The target was a protein adenylyltransferase, with the sequence: MVKKELISRIVPYLERRGVKKISVFGAYARGEENPDSDMDILVEFSGRKSLLDLVKIERELSEFLGINVELLTEKAISPYLIDRIKKEAQLISV

The starting nanobody, numbered sequentially along its chain, was: QVQLVESGGGSVQAGGSLRLSCAASGNILSFKAMGWFRQGPGKEREGVASIKPRYGFIYYTDSVKGRFTISQDNAKNTIYLQMNSLKPEDTAMYFCAGERVNNPGTGRIVYTLYWGRGTQVTVSS

Folding the sequences together gives this model.
Amino acid sequence: MVKKELISRIVPYLERRGVKKISVFGAYARGEENPDSDMDILVEFSGRKSLLDLVKIERELSEFLGINVELLTEKAISPYLIDRIKKEAQLISV
Amino acid sequence: QVQLVESGGGSVQAGGSLRLSCAASGNILSFKAMGWFRQGPGKEREGVASIKPRYGFIYYTDSVKGRFTISQDNAKNTIYLQMNSLKPEDTAMYFCAGERVNNPGTGRIVYTLYWGRGTQVTVSS
């Protein structure tokens, strides 16, 4: 499970950038992270975002946390992978 | 030391197809993201398609959705851009790009962006 301290930093940051739903998956959701682990975040934006917007938000959040963030959206993930991701995802937004 | 080499560019008539290849000198699973950008005459470079090789996350700019397909072949360390139903407005220099990240766990993340030299695509009416 993602630690409360990280949630309190991630959620306000992304909500200010037009994100309405935030879930974490992968090592951080399973509590198996180490210092080199990526933070895998599945987001739903309230509006459209360009490729450059997504890259910018991802880099800025990574720098803010000091953790490499992989920012993903459900529409852009293969149907093959999305079911596996949803099984382990931890919803961290309200 | 990472090299990205594009191939497959050329001239075609409108409605035609081309397949671009971008061969990486190293393992493409080490990239955070890889993709294709293009720059037409007098225009700014724009993102066309991208893939996160470890996740299968694929993005397309709206103007190419349904016509272009990005894919990867991990054994060949290559990504592809299949371009179908080409239009004159697709005429541009197409660049392969790859992004690597070094996360040392110390709170400083280093991003490195690699570019190929580009391959020209020309679509005549």

All structures and effects on binding here were predicted by a model, and none was measured.

The first mutant changed Y to F at position 111, in the binder's CDR3. It was predicted to be beneficial and became the baseline. The tyrosine had rested against target R59 and hydrogen-bonded to S62, both on a helix. Phenylalanine lay against both residues without that bond, suggesting that the hydroxyl was dispensable.

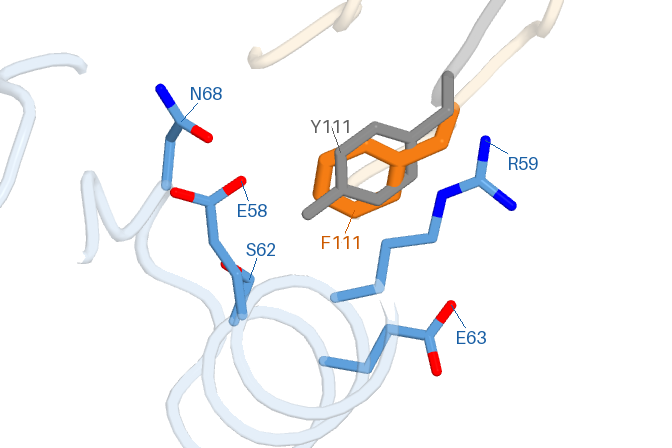
Y to F at position 111 near target R59 and S62, with the old side chain in gray, the new one in orange and the target's residues in blue. In every panel, a dashed line is a polar contact in that particular model; the text goes by what most predictions agree on, which may be fewer bonds.

In CDR2, Y to P at position 55 came with F to Y at position 57, and the mutant ranked lower. Proline gave up the tyrosine's hydrogen bonds to target D38 and D40 and its contact with E70. The more polar ring at 57 kept target L72 and I77 but lost F25, L81 and I85. Either loss could have mattered, and the baseline stood.

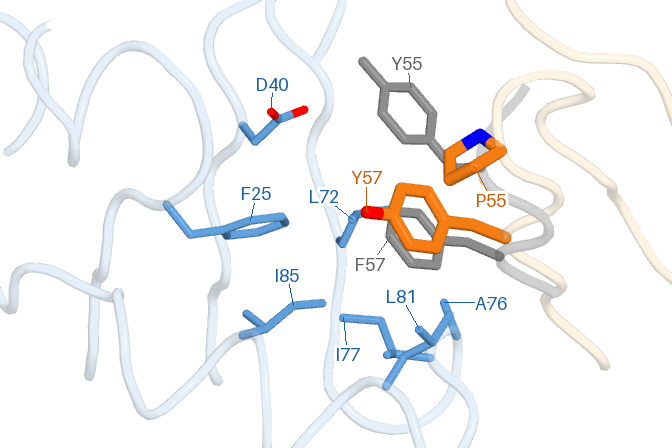
Y to P at position 55 and F to Y at position 57, with target F25, D40, L72 and I77.

A to R at position 33 in CDR1, together with N to R at position 103 in CDR3, was predicted to boost binding. Where alanine had made no lasting contact, R33 lay along target V55 and formed a salt bridge with E58. R103 kept the asparagine's backbone hydrogen bond to target D36 and added a salt bridge to D38. Both charges complemented acidic surface, though their contributions could not be separated. Both were carried forward.

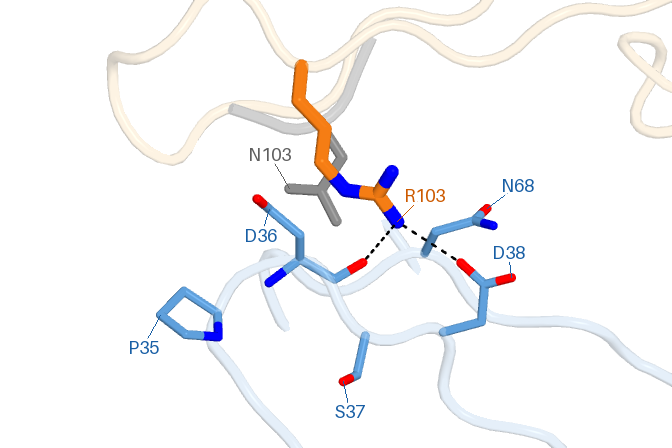
N to R at position 103, beside target D36 and D38.

Changing Y to D at position 55 was predicted to weaken binding and was not kept. The tyrosine had hydrogen-bonded to target D40 and leaned on E70. Aspartate instead put a negative charge near E70, and binder K32 lost its salt bridge to that residue. Repulsion probably compounded the loss of the ring.

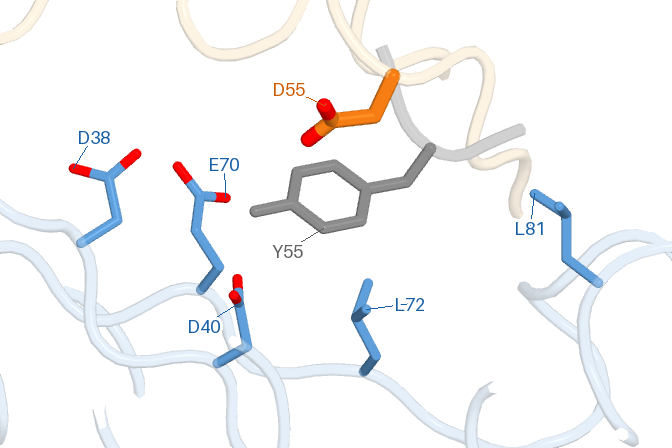
Y to D at position 55, near target D38, D40 and E70.

The next mutant combined I to A at position 58 in CDR2 with I to L at position 109 in CDR3. It was predicted to be neutral, leaving the baseline in place. Position 58 bonded to target A76 backbone to backbone, which alanine did equally well. Leucine kept target I67 and exchanged G66 and N68 for S62, while binder R103 moved from target D36 to the backbone of G66.

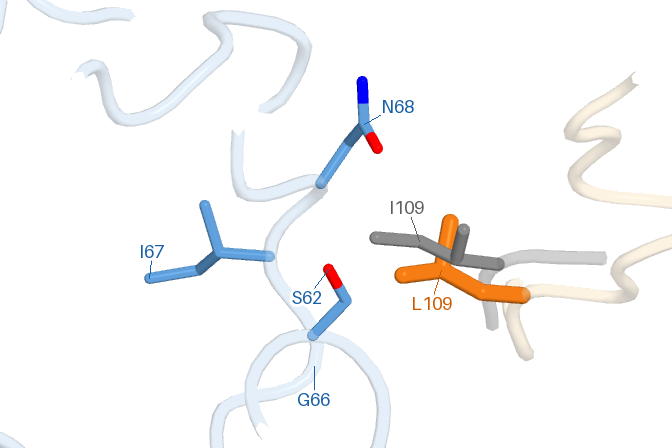
I to L at position 109, with target S62, G66, I67 and N68.

F to S at position 111 left the ranking essentially unchanged and was not adopted. The ring had covered target R59, S62 and E63, whereas serine touched only R59, hydrogen-bonding through the backbone. Binder I109 took up the contact with S62. An aromatic side chain was apparently optional here.

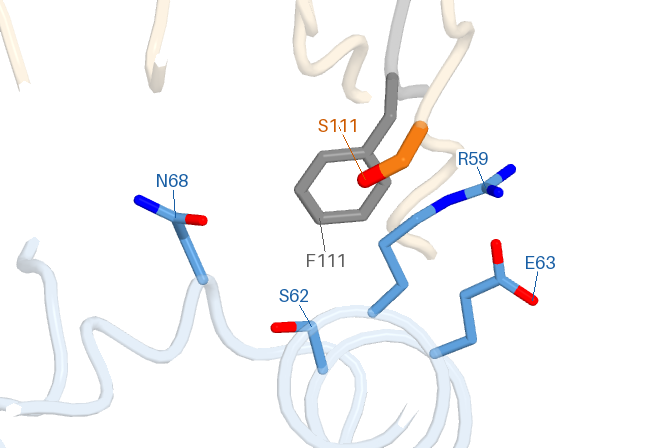
F to S at position 111, near target R59, S62 and E63.

S to R at position 50, in CDR2, was predicted to be deleterious, so serine stayed. It had sat against target L51, but arginine found no stable partner, and binder F37 lost touch with target L51 and L52. A long, charged side chain seemed poorly suited to this hydrophobic patch.

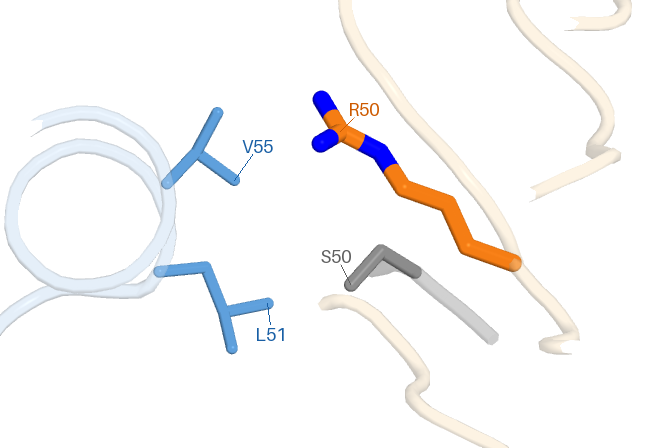
S to R at position 50, with target L51 and V55.

A mutant with Y to H at position 59 in CDR2 and E to D at position 99 in CDR3 ranked lower and was set aside. Histidine still met target L51 and L54 but lost the tyrosine's contact with S50 and its hydrogen bond to the L51 backbone. Aspartate kept the salt bridge to target R59 and no longer crowded the like-charged E58. That made the smaller ring the likelier cause, though it was not tested alone.

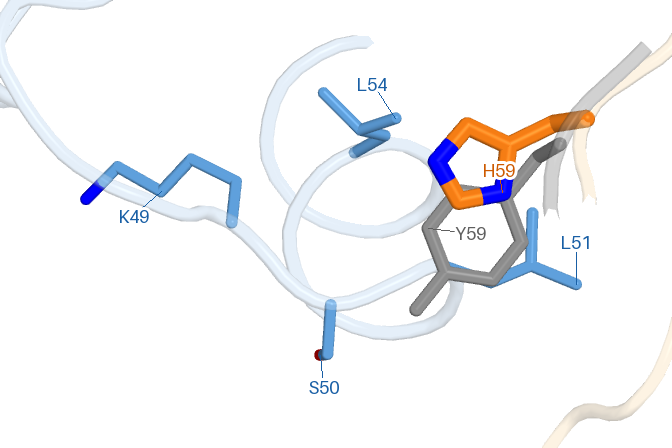
Y to H at position 59, beside target S50, L51 and L54.

Y to S at position 59, paired with I to A at position 109, was predicted to diminish binding sharply. Serine only grazed target L51 and A76, and alanine lost the isoleucine's hold on the G66 to N68 loop. Binder I58 also lost its backbone bond to target A76. Stripping bulk from two separate sites probably loosened the fit, and neither mutation was retained.

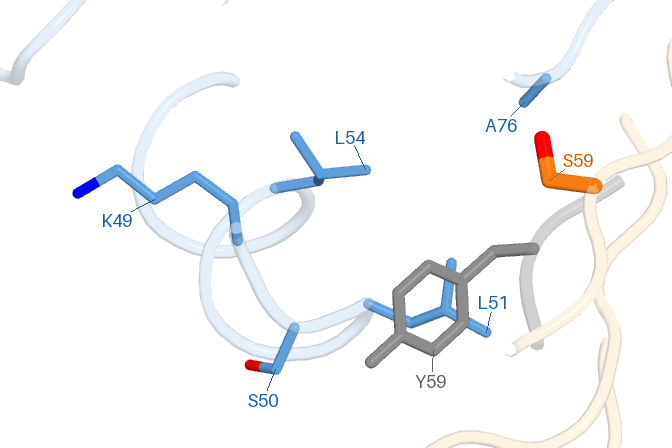
Y to S at position 59, with target L51, L54 and A76.

With R to N at position 33 and E to R at position 99, the next mutant ranked far lower and was dropped. Asparagine lost target V55 and the salt bridge to E58. R99 bridged to E58 instead, but gave up the glutamate's pairing with target R59. Supplying the positive charge from CDR3 was apparently no substitute for the previous arrangement.

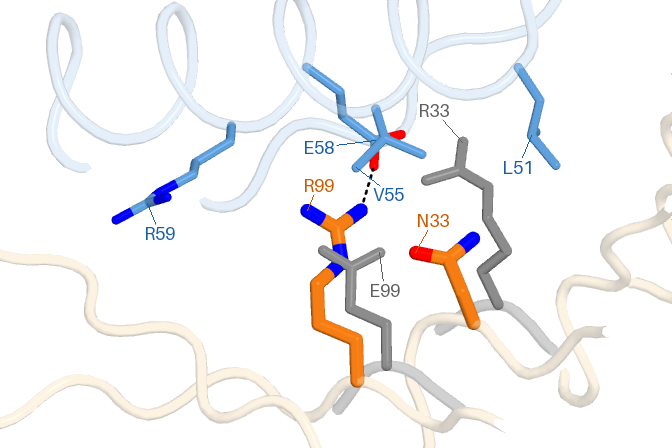
R to N at position 33 and E to R at position 99, near target V55, E58 and R59.

Y to P at position 55, this time alone, was predicted to weaken binding. Proline, which has neither an aromatic ring nor a hydrogen-bond donor, lost target D40 and E70 and merely brushed L81. Binder R54 reached target D40, but R103 let go of D36. Proline was thus unfavorable even without a change at 57, and tyrosine remained.

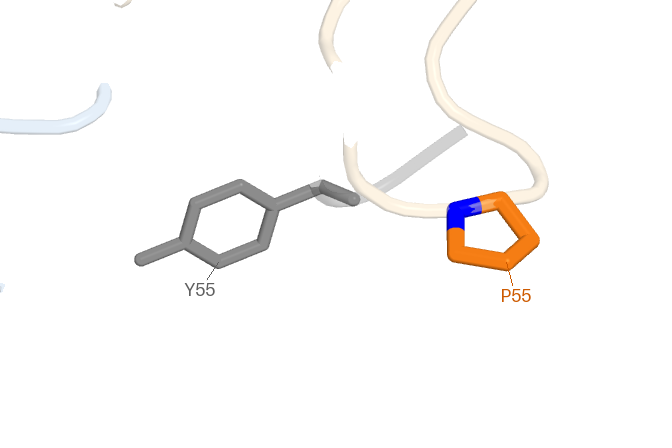
Y to P at position 55, with the old binder overlaid on the new pose and no target residue near enough to draw.

K to I at position 32, in CDR1, was predicted to be strongly deleterious and was rejected. The lysine had formed salt bridges with target E58 and E70 and hydrogen bonds with N68 and the V69 backbone, tying the helix to the neighboring strand. Isoleucine made only glancing contact with N68 and E70. This polar, acidic site appeared to need the lysine's charged amine.

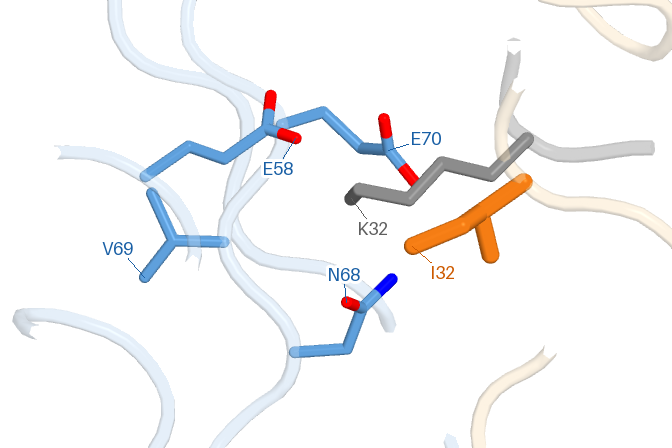
K to I at position 32, among target E58, N68, V69 and E70.

F to A at position 57 and I to A at position 58 were together predicted to strengthen binding, giving a new baseline. A57 lost target L72 but still touched A76, and A58 kept the backbone bond to A76. Nearby, binder R54 gained a salt bridge to target D38, Y55 reached F25, and Y59 bonded to the L71 backbone, although binder F37 and S50 left target L51. Less bulk may have let CDR2 settle differently, but neither alanine was tested alone.

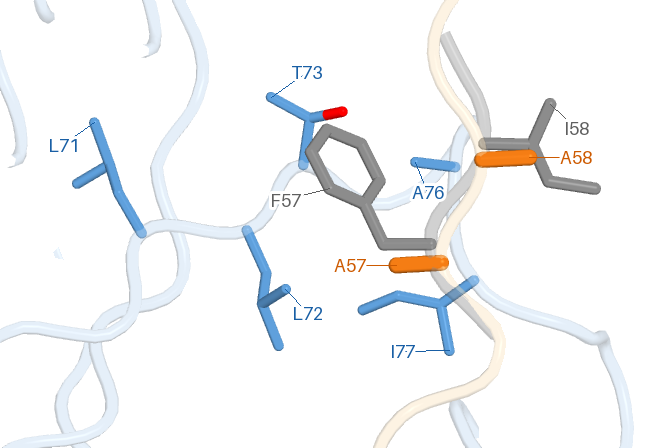
F to A at position 57 and I to A at position 58, with target L72, T73 and A76.

K to R at position 52 in CDR2, combined with I to R at position 109, ranked far lower, and the baseline held. The lysine had bridged target E58 and E70 while touching L72, and the isoleucine had nestled against I67 and N68. The mutant could not be placed reliably on the target, so its contacts offered no explanation.

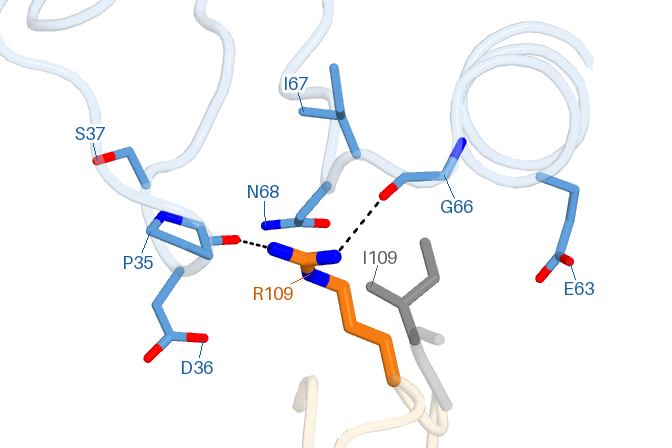
I to R at position 109, with target G66, I67 and N68.

R to L at position 33, with G to E at position 107 in CDR3, was predicted to diminish binding and was not carried forward. Leucine could not replace the salt bridge to target E58 and hardly reached V55. Position 107 only skimmed target G66, before and after, so the lost arginine was the more plausible cause.

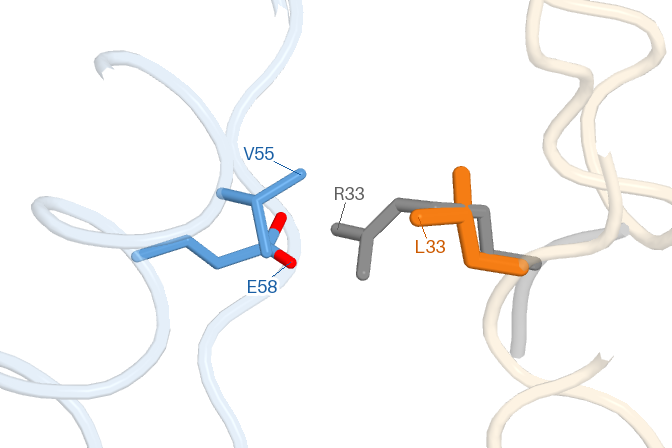
R to L at position 33, beside target V55 and E58.

R to S at position 54 in CDR2 and Y to K at position 55 were predicted to weaken binding greatly, and were discarded. Serine abandoned the salt bridges to target D38 and E70. Lysine paired with target D40 and still touched E70, but lost the ring's contacts with F25 and L72. The new charge pair evidently did not make up for the combined losses.

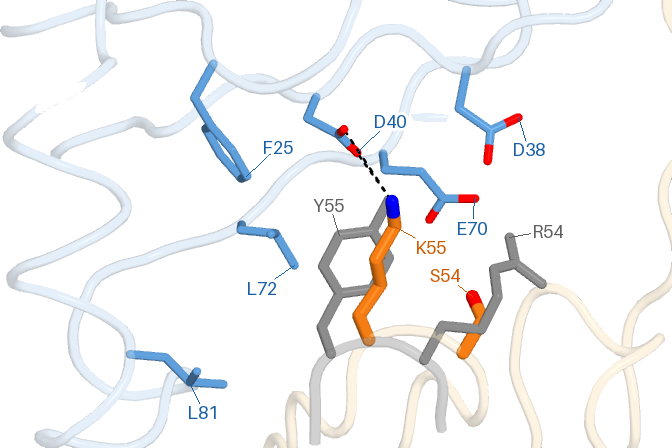
R to S at position 54 and Y to K at position 55, with target F25, D38, D40, E70 and L72.

The best design carried A to R at position 33, F to A at 57, I to A at 58, N to R at 103 and Y to F at 111. It ranked far higher than the start, with a confidently predicted interface, and its sequence was: QVQLVESGGGSVQAGGSLRLSCAASGNILSFKRMGWFRQGPGKEREGVASIKPRYGAAYYTDSVKGRFTISQDNAKNTIYLQMNSLKPEDTAMYFCAGERVNRPGTGRIVFTLYWGRGTQVTVSS

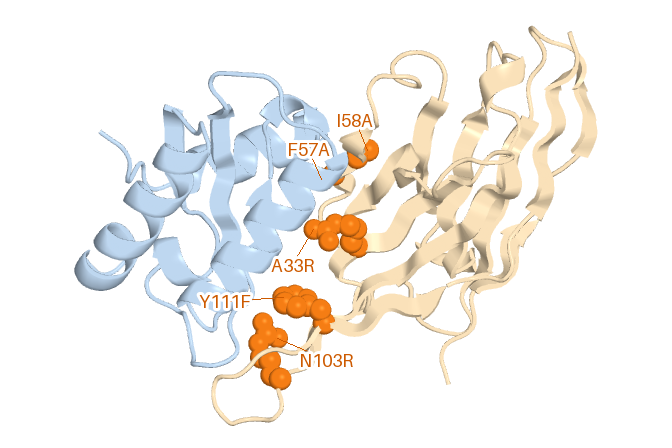
The final complex, with the target pale blue, the binder pale orange and the side chains that differ from the start as orange spheres.

Overall, the predictions favored a binder that met the target's acidic E58, E70 and D38 with well-placed positive charges. Binder K32 had the most direct support, while the case for R33, K52, R54 and R103 rested on contacts and paired mutations. Tyrosine was preferred at 55, where it offered a hydrogen bond to target D40 and a ring for F25 and L72. Paired mutations also pointed to tyrosine at 59, against target L51 and L54, and to isoleucine or leucine at 109, against I67. Alanines suited 57 and 58, where the backbone held target A76, and 111 accepted phenylalanine or serine. The predictions argued against replacing K32 with a hydrophobic residue, putting aspartate or proline at 55, or shrinking 59 and 109 together. They also disfavored arginine at 50, a reminder that added positive charge seemed useful only where an acidic partner was within reach.